Q: What surface of the target does this binder cover?

A: The target is a tRNA-binding protein from the Terrabacteria group, possibly a single domain of it. The binder, an antibody Fv, covers part of a helix, several arginine-rich strands and a loop of mostly nonpolar residues. All structures and outcomes here are computed predictions, not measurements.

Q: Here is the target sequence: MGATSEDFQRLDIRVGKIVEVGELAQARKPSYRLTIDFGPLGRRRSVAAAKTNYGRDDLLNRQVVCVFNLPPRRVAGVLSEVLVLAATEADGTLRLLRPDTEAELGSQIT

And here is the starting design: VH: EVQLVESGAEVKKPGSSVKVSCKASGYTFIKYTIHWVRQAPGQGLEWMGGIVPGFGTPYYAQKFQGRVTITADESTSTAYMELSSLRSEDTAVYYCARSLRGSVTAFGVWGQGTTVTVSS VL: QSALTQPASVSGSLGQSVTISCTGTSSDVGYDYYVSWYQQHPGKAPNLMIYETYRSSGVSNRFSGSKSGNTASLTISGLQAEDEADYYCSSDSLNDLVVFGGGTKLTVL

How do the two meet?

A: Binder residues are marked HC for heavy chain or LC for light chain, and unmarked residues are the target's. Numbering is sequential along each chain, not by an antibody scheme. HC covers Arg10, Asp12, Arg44 and the loop from Phe68 to Pro72. LC faces Arg33, Arg43, Arg45, Arg74 and Leu79. Each trial builds on the running best, initially this design.

Q: What does HC Ile30Glu do in CDR-H1?

A: It ranks far worse. HC Ile30 rests against Arg10 and hydrogen-bonds through its backbone to Asn69. Glutamate might seem a natural partner for arginine, but the mutant cannot be placed reliably on the target, so no new contacts explain the drop. Isoleucine stays.

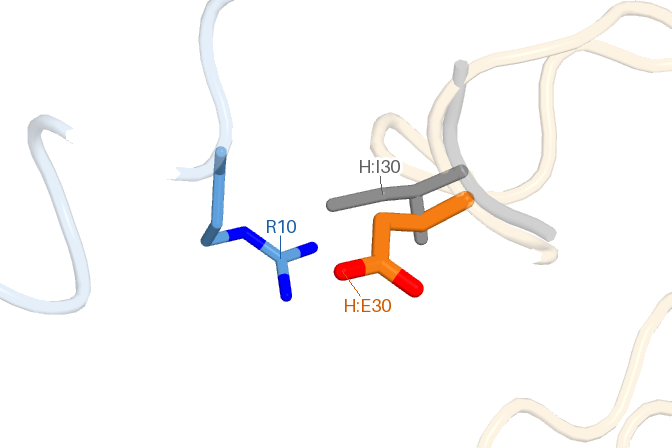
HC Ile30Glu beside Arg10, with the old side chain gray, the new one orange and the target's residues blue. The close-ups each come from a single predicted structure, whose polar contacts are dashed; the text goes by what most predictions agree on, which may be fewer bonds.

Q: And HC Ile30Trp, at the same position?

A: That ranks worse than the running best. Tryptophan still lies against Arg10, but the backbone bond to Asn69 goes, as does the packing of HC Lys31 on Asp12. A new hydrogen bond from LC Tyr34 to Thr35 apparently does not compensate. Both replacements suggest that this spot suits a compact nonpolar side chain.

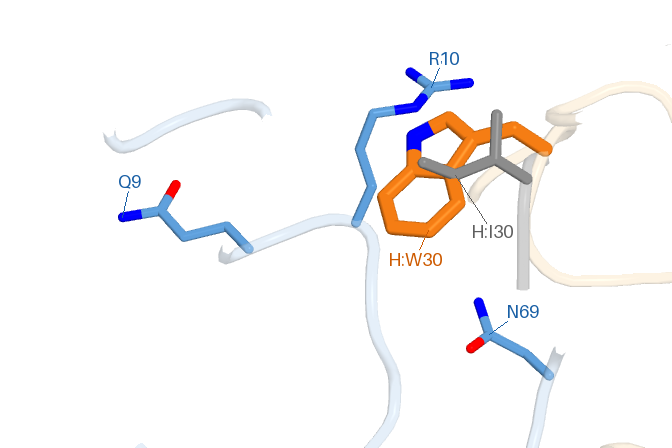
HC Ile30Trp with the target's Gln9, Arg10 and Asn69.

Q: What about HC Gly102Ser in CDR-H3 together with LC Tyr34Gly in CDR-L1?

A: The pair ranks worse and is dropped. HC Gly102 makes a backbone hydrogen bond to Arg44, whereas serine only grazes the stretch from Leu41 to Arg44. Removing the ring of LC Tyr34 ends its contact with Arg45, although LC Tyr33 now packs there. HC Lys31 also comes near the similarly charged Arg14. Either mutation could be responsible.

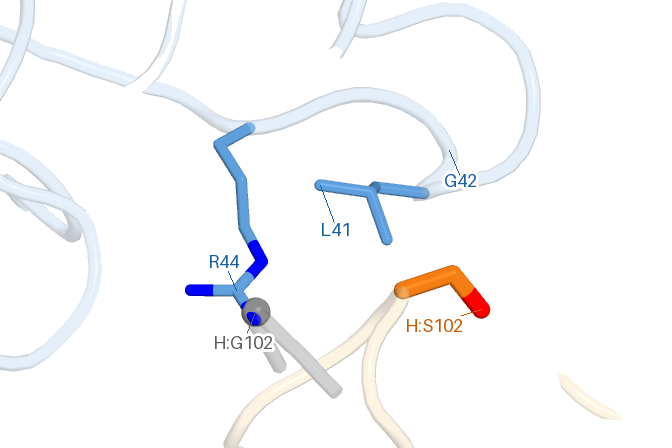
HC Gly102Ser near Leu41, Gly42 and Arg44, with the old binder overlaid on the new pose.

Q: How does HC Val52Trp fare in CDR-H2?

A: It ranks worse, so valine remains. Valine sits against Pro71, while tryptophan meets Asn69 and Leu70 instead, and HC Ile30 loses its backbone bond to Asn69. The large ring probably disturbs the fit along this target loop.

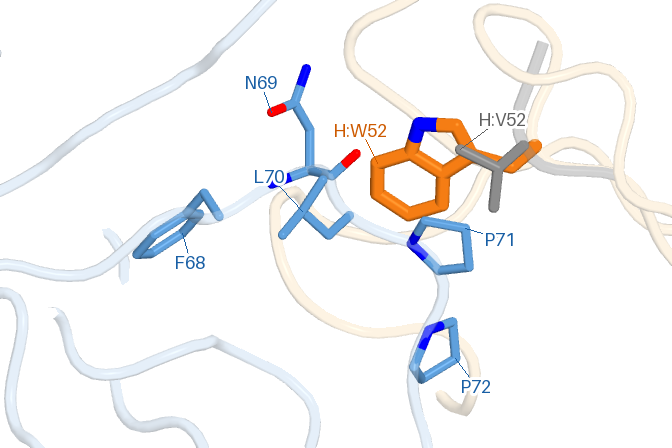
HC Val52Trp beside the target residues from Phe68 to Pro72.

Q: Suppose HC Thr105Arg in CDR-H3, LC Tyr33Trp in CDR-L1 and LC Asp92Leu in CDR-L3 come together?

A: The ranking is about the same, and none is kept. HC Arg105 turns a marginal contact into a salt bridge with Glu81. LC Leu92 packs against Leu79 and Glu81 but gives up the aspartate's salt bridges to Arg45 and Arg74. Neither ring at LC position 33 engages the target consistently. Elsewhere, LC Leu94 gains a backbone bond to Arg74, while HC loses contacts with Asn69 and Pro71. The gains and losses may cancel.

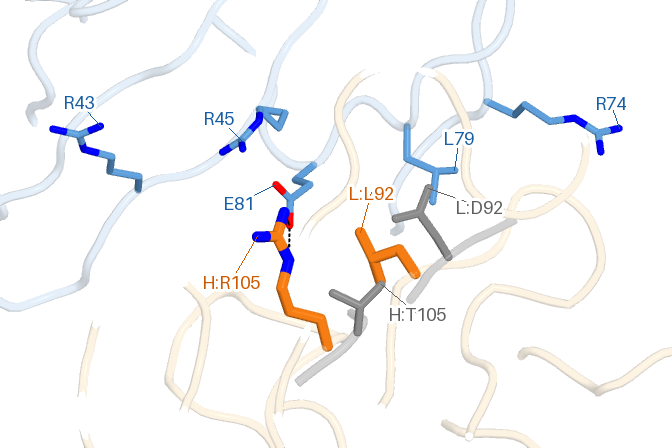
LC Asp92Leu and HC Thr105Arg among Arg43, Arg45, Arg74, Leu79 and Glu81.

Q: What happens with HC Gly54Leu in CDR-H2?

A: It ranks better and becomes the running best. Glycine offers Arg10 a backbone hydrogen bond, whereas leucine packs against that residue. Arginine has a hydrocarbon stem beneath its charged tip, and covering it plausibly outweighs losing both that bond and the contact of HC Tyr59 with Pro71.

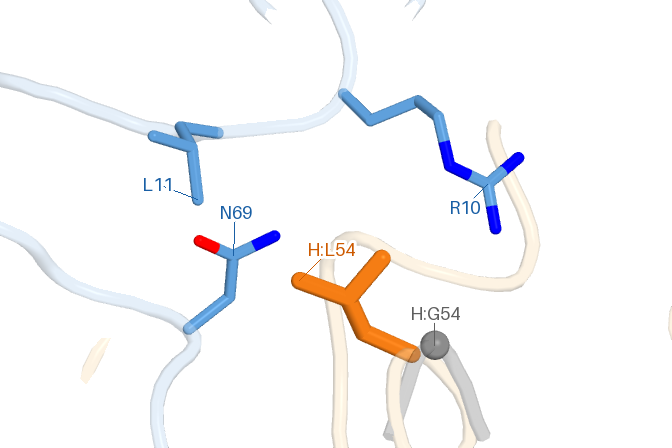
HC Gly54Leu with Arg10, Leu11 and Asn69.

Q: What comes of LC Ser93Ala in CDR-L3?

A: It ranks about level with the running best, so serine stays. Both residues hydrogen-bond to Arg74 through the backbone, which suggests that the serine hydroxyl contributes little.

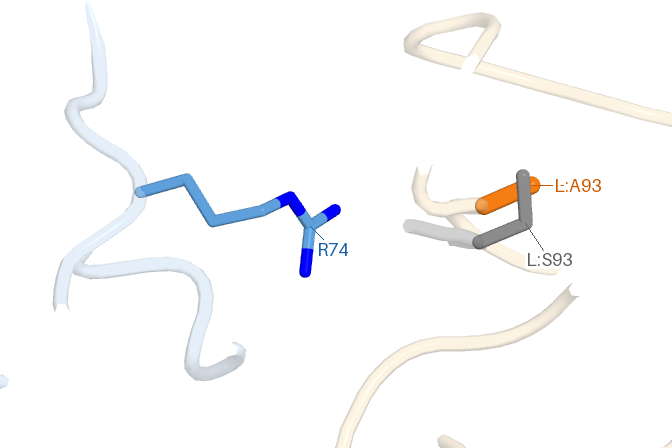
LC Ser93Ala next to Arg74.

Q: And HC Leu54Trp, back in CDR-H2?

A: This one ranks far worse, and leucine is retained. Tryptophan keeps the contact with Arg10 and reaches Leu11, but other contacts disappear: HC Lys31 with the backbone of Gln9, HC Thr57 with Pro71, and LC Leu94 with Gly77. Accommodating so much bulk may shift the whole binder.

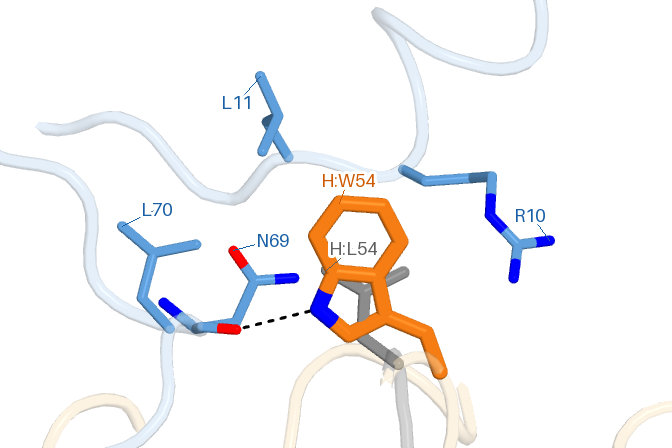
HC Leu54Trp with Arg10, Leu11, Asn69 and Leu70.

Q: How about HC Thr57Met in CDR-H2, with LC Asp92Tyr and LC Leu94Ser in CDR-L3?

A: The ranking hardly moves, and the running best stands. Methionine lies against Pro71 just as threonine does. LC Tyr92 trades the salt bridges to Arg45 and Arg74 for packing on Val78 and a hydrogen bond to the backbone of Leu79. LC Ser94 lets go of Gly77 and only brushes Arg74. HC Val52 leaves Pro71 and LC Asp32 stops packing on Arg45, but LC Glu52 gains a salt bridge to that arginine, perhaps standing in for the missing aspartate.

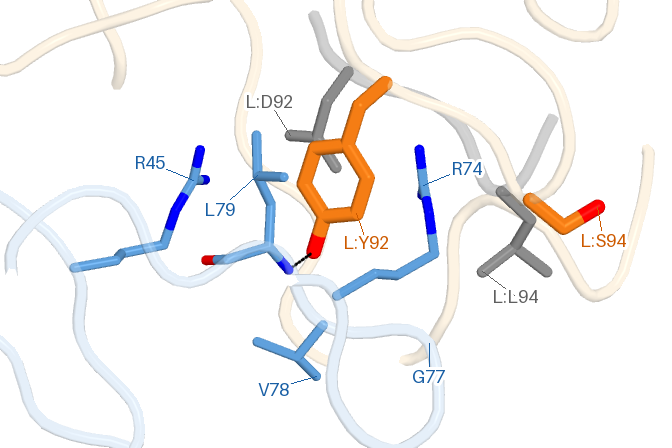
LC Asp92Tyr and LC Leu94Ser near Arg45, Arg74, Gly77, Val78 and Leu79.

Q: What follows from LC Tyr54Asn in CDR-L2 plus LC Asp92Gly in CDR-L3?

A: Together they rank far worse and are discarded. LC Tyr54 lies across Gly42 and Arg43 and hydrogen-bonds to the latter, while LC Asp92 pairs with Arg45 and Arg74. The mutant has no dependable modelled arrangement. Stripping both sites may remove too much, but the two effects cannot be separated.

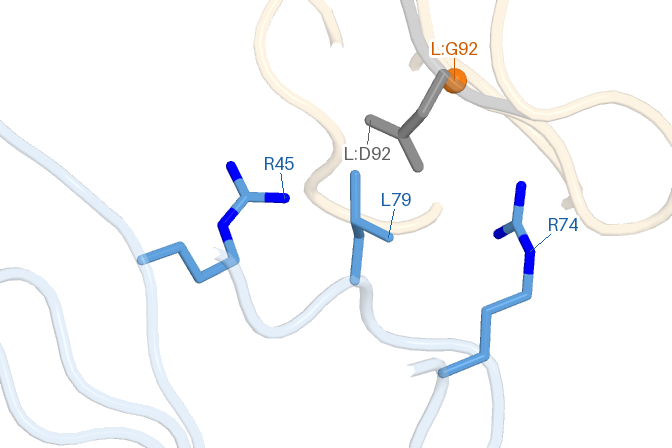
LC Asp92Gly with Arg45, Arg74 and Leu79.

Q: Where does LC Tyr34Gln in CDR-L1 land?

A: It ranks roughly the same and is not adopted. In the running best, tyrosine hydrogen-bonds to Thr35 and leans on Arg45. Glutamine both packs against and hydrogen-bonds to Arg45, and LC Asp32 adds a backbone bond there. An aromatic ring seems dispensable if the replacement still engages that arginine.

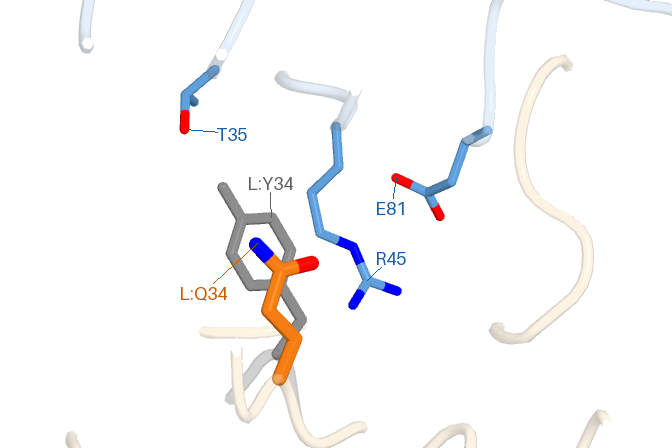
LC Tyr34Gln with Thr35, Arg45 and Glu81.

Q: What about HC Arg101Gly in CDR-H3, LC Tyr34Phe in CDR-L1 and LC Thr53Asp in CDR-L2?

A: The combination ranks better, and all three mutations carry forward. HC Arg101 packs on Phe68 and forms a salt bridge with Asp12, but also sits near the positive Arg14. Glycine sheds these contacts while keeping the backbone bond to Arg44. LC Phe34 lacks the hydroxyl that bonds to Thr35 and lies along Arg43, Arg44 and Arg45. LC Asp53 just reaches Arg43, where threonine has no lasting contact.

Elsewhere, HC Leu54 gains contact with Asn69, LC Tyr51 hydrogen-bonds to Glu81, and LC Asp32 swaps its packing on Arg45 for a backbone bond. A less positive binder plausibly suits this arginine-rich surface, though no single mutation can take the credit.

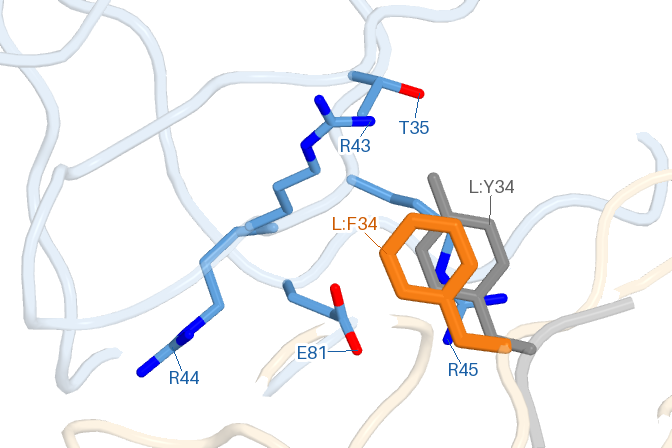
LC Tyr34Phe with Thr35, Arg43, Arg44, Arg45 and Glu81.

Q: And HC Thr33Ser in CDR-H1 with HC Pro53Thr in CDR-H2?

A: This pair ranks better and joins the running best. Neither position holds a stable contact with the target before or after, so contacts do not explain the gain. Replacing proline might let the loop settle differently, but that is conjecture.

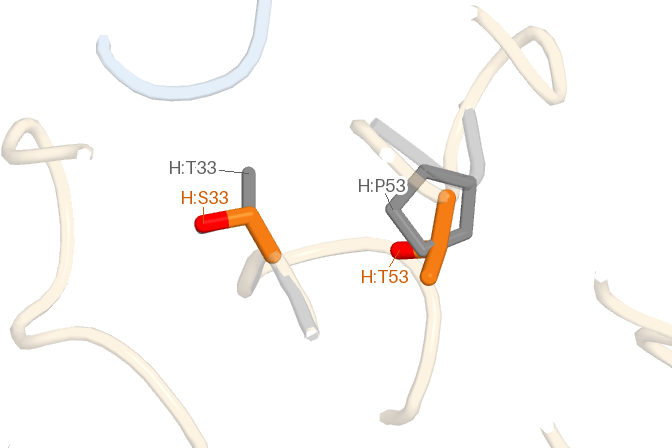
HC Thr33Ser and HC Pro53Thr, with no target residue near enough to show.

Q: How do LC Tyr33Val in CDR-L1 and LC Tyr54His in CDR-L2 fare?

A: They rank worse, and both tyrosines stay. LC position 33 only skims Arg45 either way. LC Tyr54 by now merely grazes Pro40, while histidine settles against Gly42. LC Tyr31 gains a hydrogen bond to Glu20 and LC Leu94 meets Arg74, but LC Asp92 loses its salt bridge to Arg74 and approaches the negative Glu81. That poorer charge pairing may account for the decline.

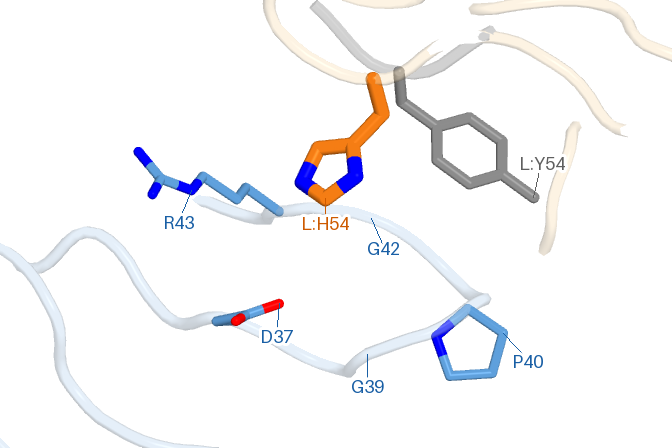
LC Tyr54His with Asp37, Gly39, Pro40, Gly42 and Arg43.

Q: What does HC Leu54Tyr in CDR-H2 do alongside HC Leu100Asp in CDR-H3?

A: The result ranks far worse and is set aside. Tyrosine still covers Arg10 but exchanges Asn69 for Leu11. HC Asp100 loses the leucine's faint contact with Arg44. The tyrosine's contacts echo those of tryptophan at HC position 54, which casts suspicion on the ring, although the aspartate may contribute.

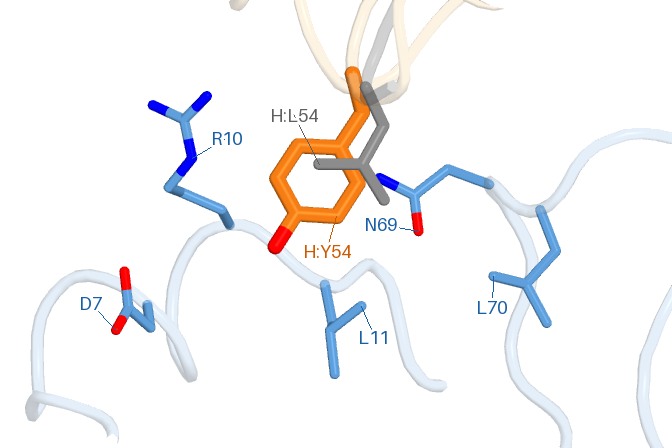
HC Leu54Tyr with Asp7, Arg10, Leu11, Asn69 and Leu70.

Q: What about HC Leu54Gly in CDR-H2 with HC Gly101Arg in CDR-H3?

A: Restoring these starting residues ranks far worse, so neither is kept. HC Gly54 regains its backbone bond to Arg10 but loses the packing on Arg10 and Asn69. HC Arg101 recovers Asp12 and Phe68, along with its closeness to Arg14, and HC Lys31 bonds to the backbones of Gln9 and Leu11. The added polar contacts apparently cannot offset lost packing, renewed repulsion or both.

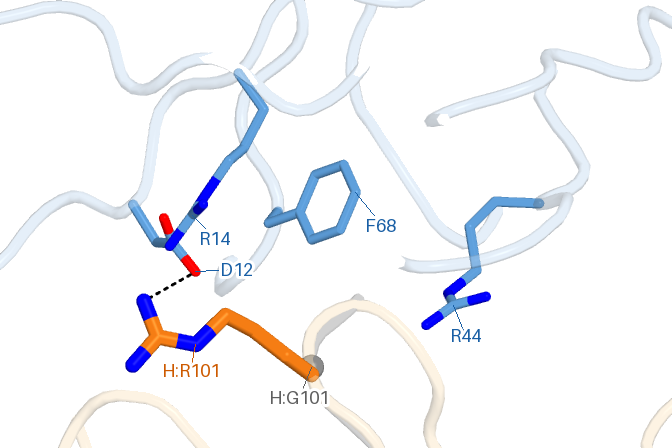
HC Gly101Arg with Asp12, Arg14, Arg44 and Phe68.

Q: Which design is best overall?

A: The one carrying HC Thr33Ser, HC Pro53Thr, HC Gly54Leu, HC Arg101Gly, LC Tyr34Phe and LC Thr53Asp. It ranks far better than the start, and its interface is predicted with confidence.

Its sequence is: VH: EVQLVESGAEVKKPGSSVKVSCKASGYTFIKYSIHWVRQAPGQGLEWMGGIVTLFGTPYYAQKFQGRVTITADESTSTAYMELSSLRSEDTAVYYCARSLGGSVTAFGVWGQGTTVTVSS VL: QSALTQPASVSGSLGQSVTISCTGTSSDVGYDYFVSWYQQHPGKAPNLMIYEDYRSSGVSNRFSGSKSGNTASLTISGLQAEDEADYYCSSDSLNDLVVFGGGTKLTVL

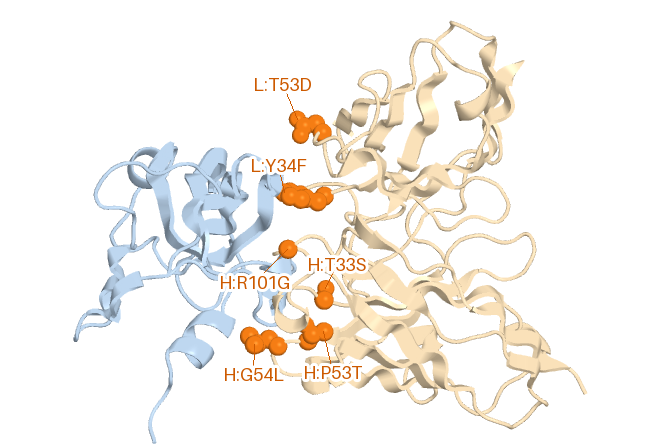
The whole final complex, with the target pale blue, the binder pale orange and the side chains that differ from the start as orange spheres.

Q: So what does this target want from a binder?

A: Around Arg10 and Asn69, the predictions favor medium-sized aliphatic side chains, namely HC Ile30 and HC Leu54, the latter being the only improvement isolated by a single mutation. HC Val52, HC Phe55, HC Thr57, HC Tyr59 and HC Val104 cover Leu70 to Pro72, while HC Gly101 and HC Gly102 meet Arg44 with their backbones.

Across the other arginines, the favored design combines packing with negative charge. LC Phe34 lies along Arg43 to Arg45, and in the final model LC Asp32 pairs with Arg33, LC Asp53 with Arg43, and LC Asp92 with Arg45 and Arg74. Leucine or tyrosine at LC position 92 is tolerated in combinations that supply other contacts.

The predictions disfavor tryptophan at HC positions 30, 52 and 54, and glutamate at HC position 30. With less certainty, because the mutations come in groups, they also argue against tyrosine at HC position 54, a positive charge near Arg14, and cutting LC position 34 or 92 down to glycine.